# Tuning a minibinder against a GntR family regulator

The target is a GntR family transcriptional regulator from Burkholderiales.

Target sequence: MTITELDGVDFPSQIASEMRRLINRGTLAPGLQLRQSDLAERFGISRVPVREALKLLAAEGIIEHDPNRGFFVAPLSSDEARQLYRMRHLLESELLATIVWPSPPQLKSLKAMVAELNQLLASGSRDAWIERHRAFHDAIFDLSENKILKREALRLMRLTDRYRSLAADITRQGTHLDARIEEQLLKALSAKDRKLLLSTYDKGRAIVLQGLMAVLAARGV

Starting binder: SDDDEEEIKKEAKKIGKKLKKILKDVDNDEEGEEMLKLAKKFVKLYMKVDVDKEEIEELTEILQGIAKVMNKFSPEIKDKIIKFFASLLLQ

Modelled complex:
Amino acid sequence: MTITELDGVDFPSQIASEMRRLINRGTLAPGLQLRQSDLAERFGISRVPVREALKLLAAEGIIEHDPNRGFFVAPLSSDEARQLYRMRHLLESELLATIVWPSPPQLKSLKAMVAELNQLLASGSRDAWIERHRAFHDAIFDLSENKILKREALRLMRLTDRYRSLAADITRQGTHLDARIEEQLLKALSAKDRKLLLSTYDKGRAIVLQGLMAVLAARGV
Amino acid sequence: SDDDEEEIKKEAKKIGKKLKKILKDVDNDEEGEEMLKLAKKFVKLYMKVDVDKEEIEELTEILQGIAKVMNKFSPEIKDKIIKFFASLLLQ
């Protein structure tokens, strides 16, 4: 999609969204200097909306600003990943502790999402898998009435997206390990079992964090 | 239940077979066997419904052990093992 489609929508937000996608995919590499002129040329636009988009991304913590050197894609850091996942664990556990159990239509929708996750794993459709996986967890967190807590948890999830995308890019080999944690979360939701829901979530977070730490270590991070 | 235990055993065997193929080129049979042992323990806890805090701690130690053993392999084997386990990071 070209950004030359200036149709009155929030233009810096559109630029920021596209840049976030490129950063999360690794196209704009960690530590890369983001020069306003280069980005303006790439998007076919003036520098003003590019600078505004960079400010939005810097406020999110996805890029860093150095007054003397400009903007950079935030470097990868195992310490950052550990702290972000710890914060996510704290906030997301409270969301799960406070959900209202899903209605039958909501539960049917969640079951359909898990079935789609397994289909996307089989087809190797990684970008689609990442988006559906997020949608599944968002739908569970939407069952909680703690809207401010959810908003903060979602912000932290965005900050971990580039770490999760790194892990997703690694596997090109099929695996017989499916969306097993998501299926177990469904089992807990169907049974209205809060203890099982929380323990299953804790297991999933331990697996993701330790696997990510191993991947980062192998890359010298 | 008994059906869940049989499914877990079946899946652990399947994962063990796939990982054993990757490990055929490992010079040190002892490290390859340790990796296989850890991978099977991982799968059993991964598939088990209703784990407690101690089992989550055990899972964490197993994953750390996998990473430690993996560092003893060649870069080529290490890459294959990382790719083998990376699907578990898609959550």

All structures and outcomes here are computed predictions, and none has been confirmed by experiment.

## Threonine in place of Val49

What does threonine do in place of Val49, in a binder loop?

Result: The design ranks about the same, so the starting binder remains the working design. Valine rests against the target's Gln184, Lys187 and Leu196, while the similarly sized but more polar threonine keeps only Leu196. The other two contacts appear dispensable.

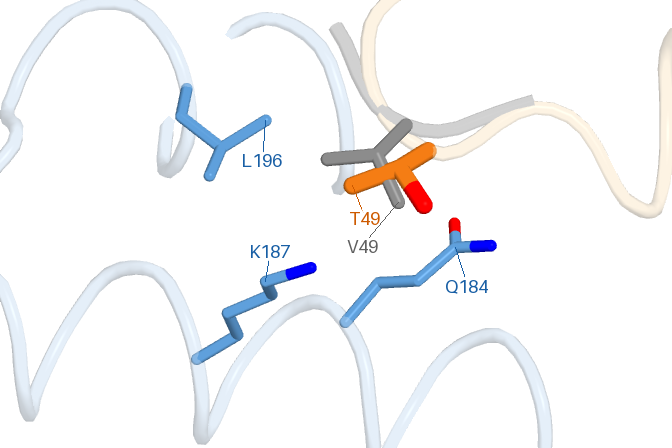
Threonine (orange) in place of binder Val49 (gray), with target Gln184, Lys187 and Leu196 (blue). Each close-up shows one of several predicted models, with close polar atoms joined by dashes; the text goes by what most predictions agree on, which may be fewer bonds.

## Arginines in place of Glu7 and Lys48

How does the binder fare with arginines in place of Glu7 in helix 1 and Lys48 in helix 2?

Result: It ranks far lower, and both mutations are dropped. Position 7 trades a salt bridge with target Arg180 for one with Asp178, while position 48 keeps its backbone hydrogen bond to target Lys203. Nearby, the binder's Leu45, Met47 and Asp50 lose contacts, which may explain the cost, though neither mutation can be singled out.

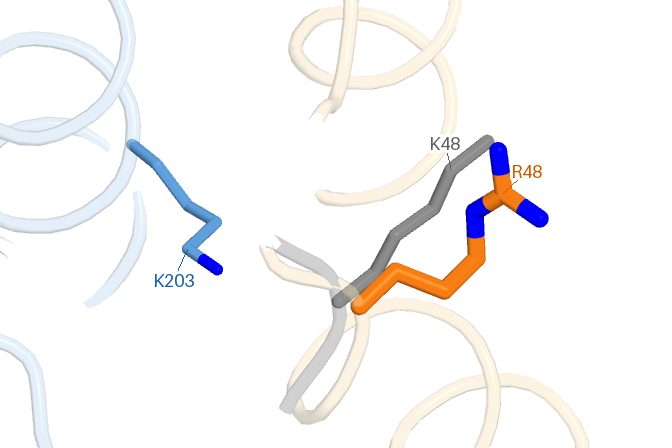
Arginine in place of binder Lys48, with target Lys203.

## Leucine in place of Tyr46

What follows from leucine in place of Tyr46, in binder helix 2?

Result: The mutation is expected to hurt, so tyrosine stays. Tyrosine lies against the target's Leu177, Arg180, Ile181 and Ile207. Leucine retains only Ile181 and the backbone hydrogen bond to Lys203, and is probably too short to span this patch.

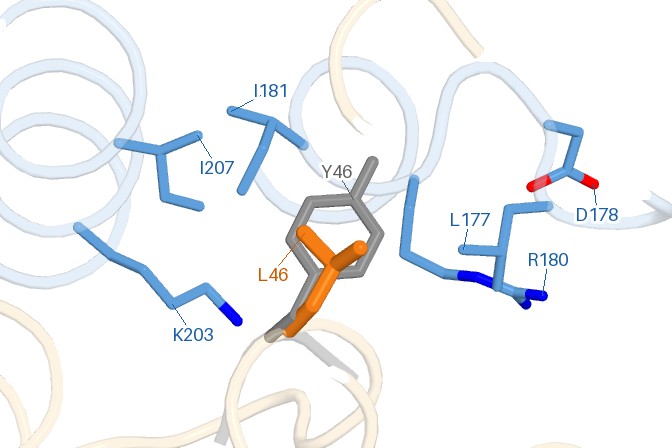
Leucine in place of binder Tyr46, with target Leu177, Arg180, Ile181 and Ile207.

## Tryptophan in place of Leu45

One residue earlier in the binder, what about tryptophan in place of Leu45?

Result: This is a poorer predicted binder, and it is set aside. The large ring meets target Lys203 and Ile207, but the position's backbone hydrogen bond to Lys203 disappears. Binder Met47 also loses its bond to target Gln184, and the following loop leaves target Leu196, suggesting that the bulk displaces its neighbors.

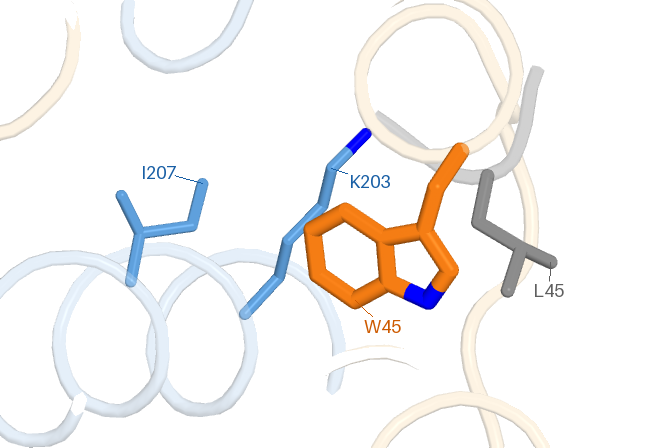
Tryptophan in place of binder Leu45, with target Lys203 and Ile207.

## Alanine in place of Leu45, glutamine in place of Lys83

What if the binder carries alanine in place of Leu45 and, in helix 4, glutamine in place of Lys83?

Result: The pair is computed to be highly unfavorable and is discarded. Beforehand, Leu45 makes its backbone bond to target Lys203 and Lys83 touches target Ile170. Afterward, the binder cannot be placed reliably, so contacts do not reveal which mutation is responsible.

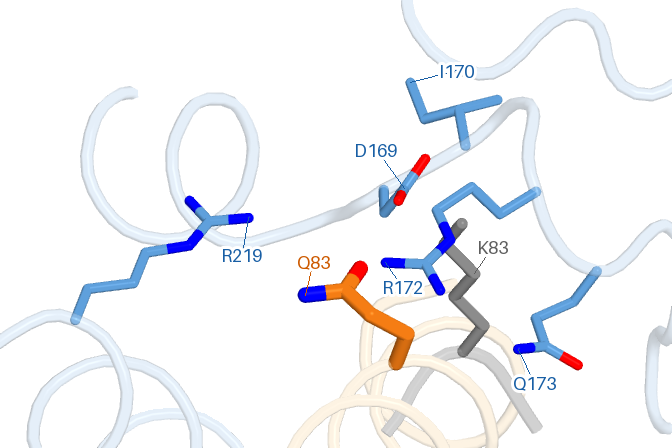
Glutamine in place of binder Lys83, with target Asp169, Ile170 and Arg172.

## Tyrosine in place of Ile82

How does tyrosine compare in place of Ile82, in binder helix 4?

Result: The ranking is essentially unchanged, and isoleucine stays. Ile82 contacts target Ile170, whereas tyrosine finds no lasting partner, so this contact seems to contribute little.

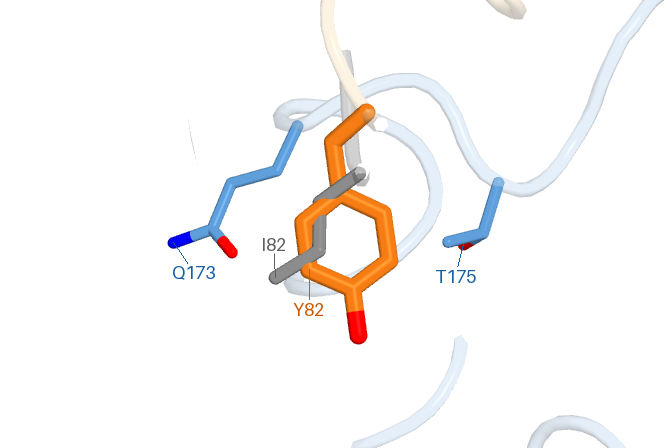
Tyrosine in place of binder Ile82, with the old binder overlaid on the new pose near target Gln173 and Thr175.

## Arginine in place of Tyr46

Back in binder helix 2, what does arginine do in place of Tyr46?

Result: The design ranks higher and becomes the working design. Arginine gives up the ring's packing against target Leu177, Arg180 and Ile181, but keeps Ile207 and the backbone bond to Lys203. It adds a salt bridge to target Asp178 and a backbone hydrogen bond to Gln184. These gains plausibly outweigh the nearby positive charge of Arg180. Leucine also sheds packing here, but offers no polar contact in return.

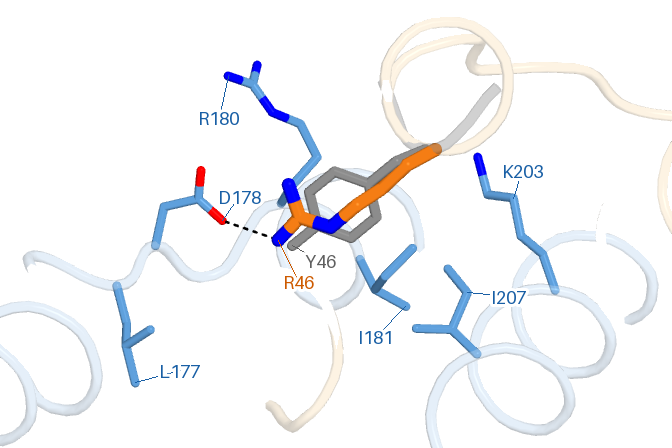
Arginine in place of binder Tyr46, with target Asp178, Arg180, Lys203 and Ile207.

## Valine in place of Thr60, glycine in place of Ala67

In binder helix 3, what comes of valine in place of Thr60 together with glycine in place of Ala67?

Result: By the model, this design is far less likely to bind, and it is not kept. In the working design, Thr60 touches target Gln210 and Ala67 touches target Ala214. The variant has no dependable pose to compare.

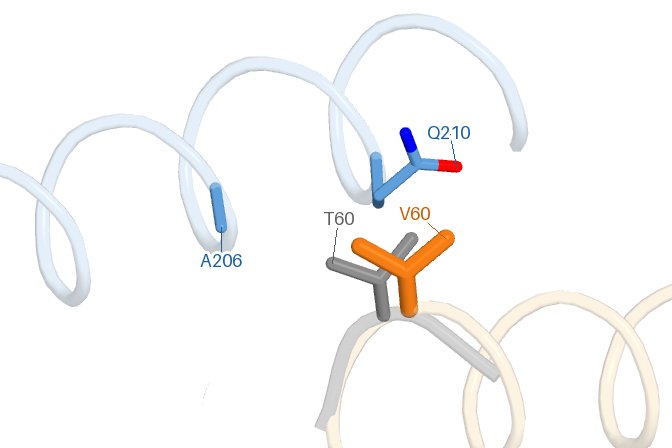
Valine in place of binder Thr60, overlaid on the earlier pose with target Ala206 and Gln210.

## Glycine in place of Ala67

What does glycine in place of the binder's Ala67 do alone?

Result: It is expected to hurt greatly, so alanine stays. This mutation suffices to leave the binder's placement uncertain. Glycine removes the methyl group facing target Ala214 and tends to loosen helices, and either effect could be responsible.

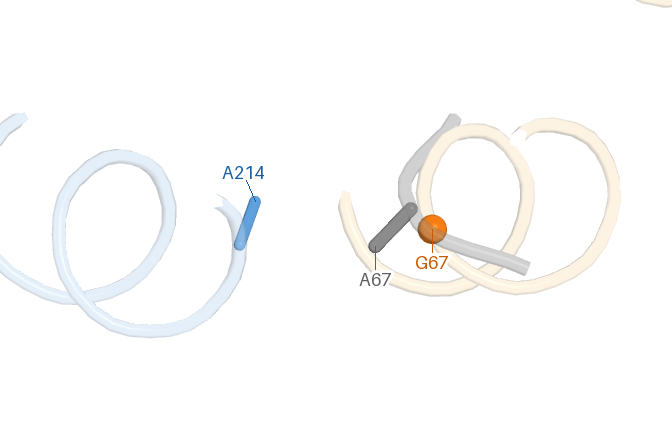
Glycine in place of binder Ala67, overlaid on the earlier pose with target Ala214.

## Isoleucine in place of Ala86

What happens with isoleucine in place of Ala86, in binder helix 4?

Result: The design is a much poorer predicted binder and is dropped. Alanine nestles against target Ile170 and Thr171. A larger, branched side chain may not fit there, although no trustworthy pose is available to show a clash.

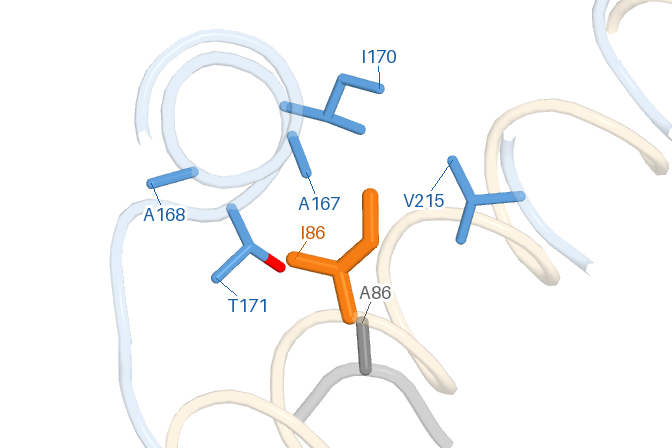
Isoleucine in place of binder Ala86, with target Ala167, Ile170 and Thr171.

## Leucine in place of Lys48

How does the binder respond to leucine in place of Lys48, at the end of helix 2?

Result: It ranks far lower, and lysine is retained. Lys48 makes a backbone hydrogen bond to target Lys203, and with leucine the model settles on no convincing arrangement. Leucine could in principle make the same bond, so the contacts leave this loss unexplained.

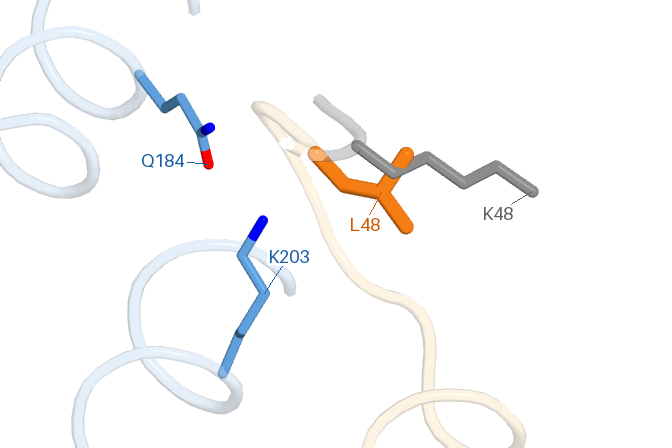
Leucine in place of binder Lys48, overlaid on the earlier pose with target Gln184 and Lys203.

## Valines in place of Thr60 and Ile62

What about valines in place of both Thr60 and Ile62, in binder helix 3?

Result: Together they are computed to be strongly unfavorable, and neither is adopted. Thr60 touches target Gln210, Ile62 has no consistent target partner, and the variant's docking is uncertain. Ile62 might support the binder's own fold, but this pair cannot establish that.

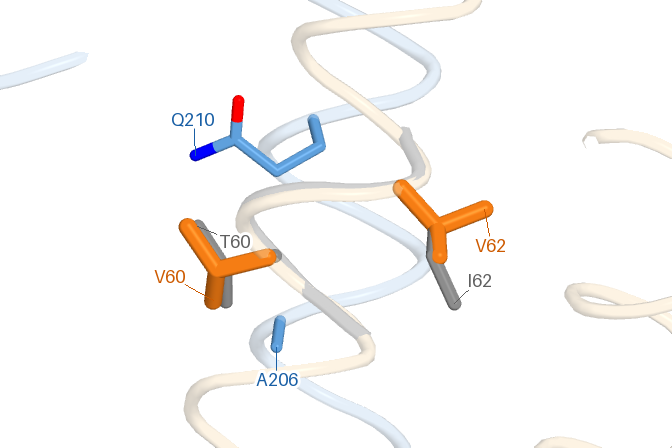
Valines in place of binder Thr60 and Ile62, overlaid on the earlier pose with target Ala206 and Gln210.

## Histidine in place of Thr60, leucine in place of Ala67

What if that binder helix takes histidine in place of Thr60 and leucine in place of Ala67?

Result: The model finds binding much less likely, and the working design stands. Both side chains grow where the originals meet target Gln210 and Ala214, respectively. Crowding is possible, but without a reliable pose neither mutation can be blamed alone.

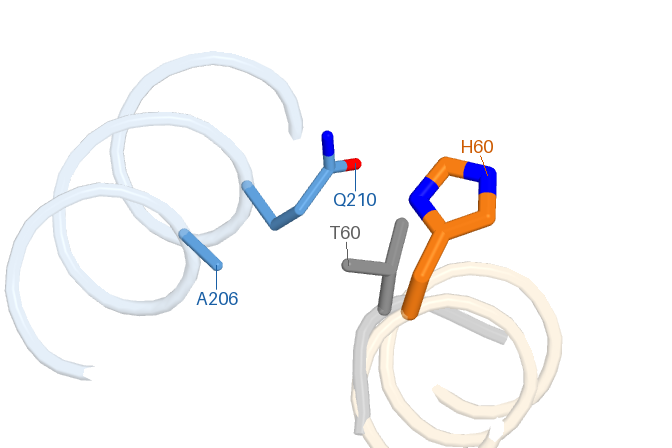
Histidine in place of binder Thr60, overlaid on the earlier pose with target Ala206 and Gln210.

## Aspartate in place of Glu31, valine in place of Thr60

How does aspartate in place of Glu31, in binder helix 2, combine with valine in place of Thr60?

Result: The design ranks far higher and becomes the working design. Position 31 has no lasting target contact before or after, and valine meets target Gln210 as threonine does. The binder shifts, however. Its Met47 gains packing against target Ala179 and Ile181 and a backbone hydrogen bond to Lys203. Meanwhile, binder Phe42 leaves target Ile207, Leu45 loses its backbone bond, and Arg46 loses its salt bridge.

The new seating may explain the gain, but neither mutation earns the credit alone. Val60 also appears in two designs that rank far lower, so the accompanying mutation seems to matter.

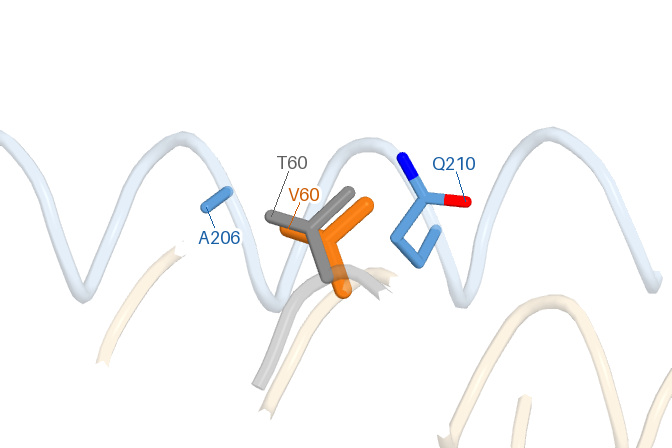
Valine in place of binder Thr60, with target Ala206 and Gln210.

## Aspartate in place of Ser87, tyrosine in place of Leu88

In binder helix 4, what do aspartate in place of Ser87 and tyrosine in place of Leu88 do?

Result: The pair is expected to hurt badly and is not carried forward. Serine only grazes the target around Thr175, while aspartate forms a salt bridge with target Arg126 and touches Gly174 and Leu177. Leucine sits against target Leu177, Ile207 and Gly211, whereas tyrosine merely brushes Ile207. Binder Met47 also loses its new contacts, so lost packing may outweigh the added charge pairing.

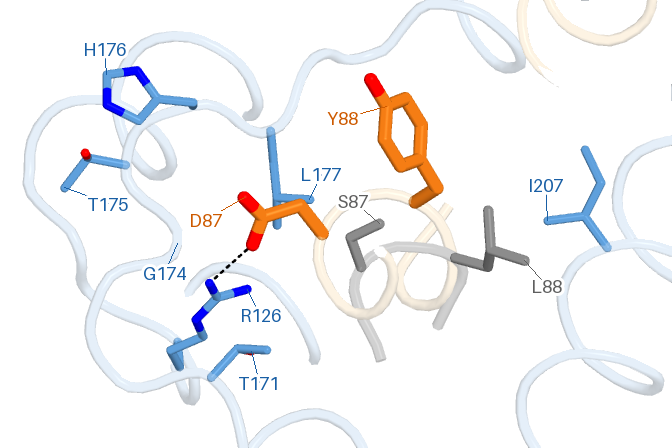
Aspartate and tyrosine in place of binder Ser87 and Leu88, with target Arg126, Leu177 and Ile207.

## What the predictions favor

The best design ranks far above the start and has a confidently predicted interface. It carries aspartate in place of Glu31, arginine in place of Tyr46 and valine in place of Thr60.

Final binder: SDDDEEEIKKEAKKIGKKLKKILKDVDNDEDGEEMLKLAKKFVKLRMKVDVDKEEIEELVEILQGIAKVMNKFSPEIKDKIIKFFASLLLQ

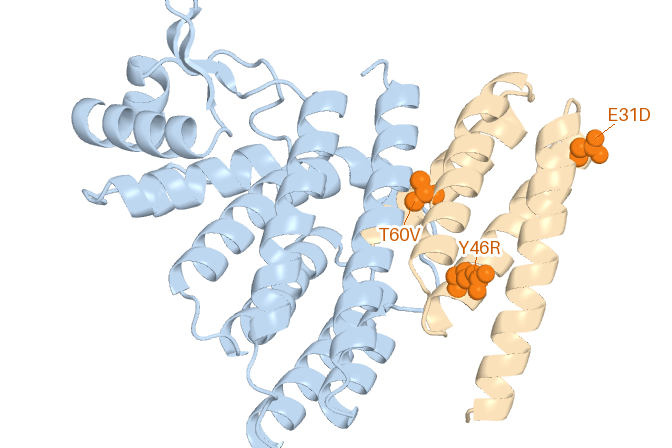
The final complex, with the target pale blue, the binder pale orange and the mutated side chains as orange spheres.

The predictions favor a largely hydrophobic binder face. Its Met47, Leu59 and Leu88 gather around target Ile207, Val60 and Leu63 meet target Gln210, and Phe85 and Leu89 cover target Gly211. Binder Leu90 reaches target Leu121 and Trp129. Polar contacts complete the interface: binder residues 46, 47 and 49 make backbone hydrogen bonds to target Lys203, and binder Glu5 pairs with target Lys187.

On the binder, the model prefers arginine at 46 over tyrosine or leucine, although its salt bridge is absent from the final pose, and it favors Asp31 and Val60 as a pair. Positions 49 and 82 tolerate the mutations tried. The predictions favor keeping small alanines at 67 and 86, lysine at 48 and leucine at 45. They argue against glycine at 67, isoleucine at 86, leucine at 48, tryptophan at 45, and aspartate at 87 combined with tyrosine at 88.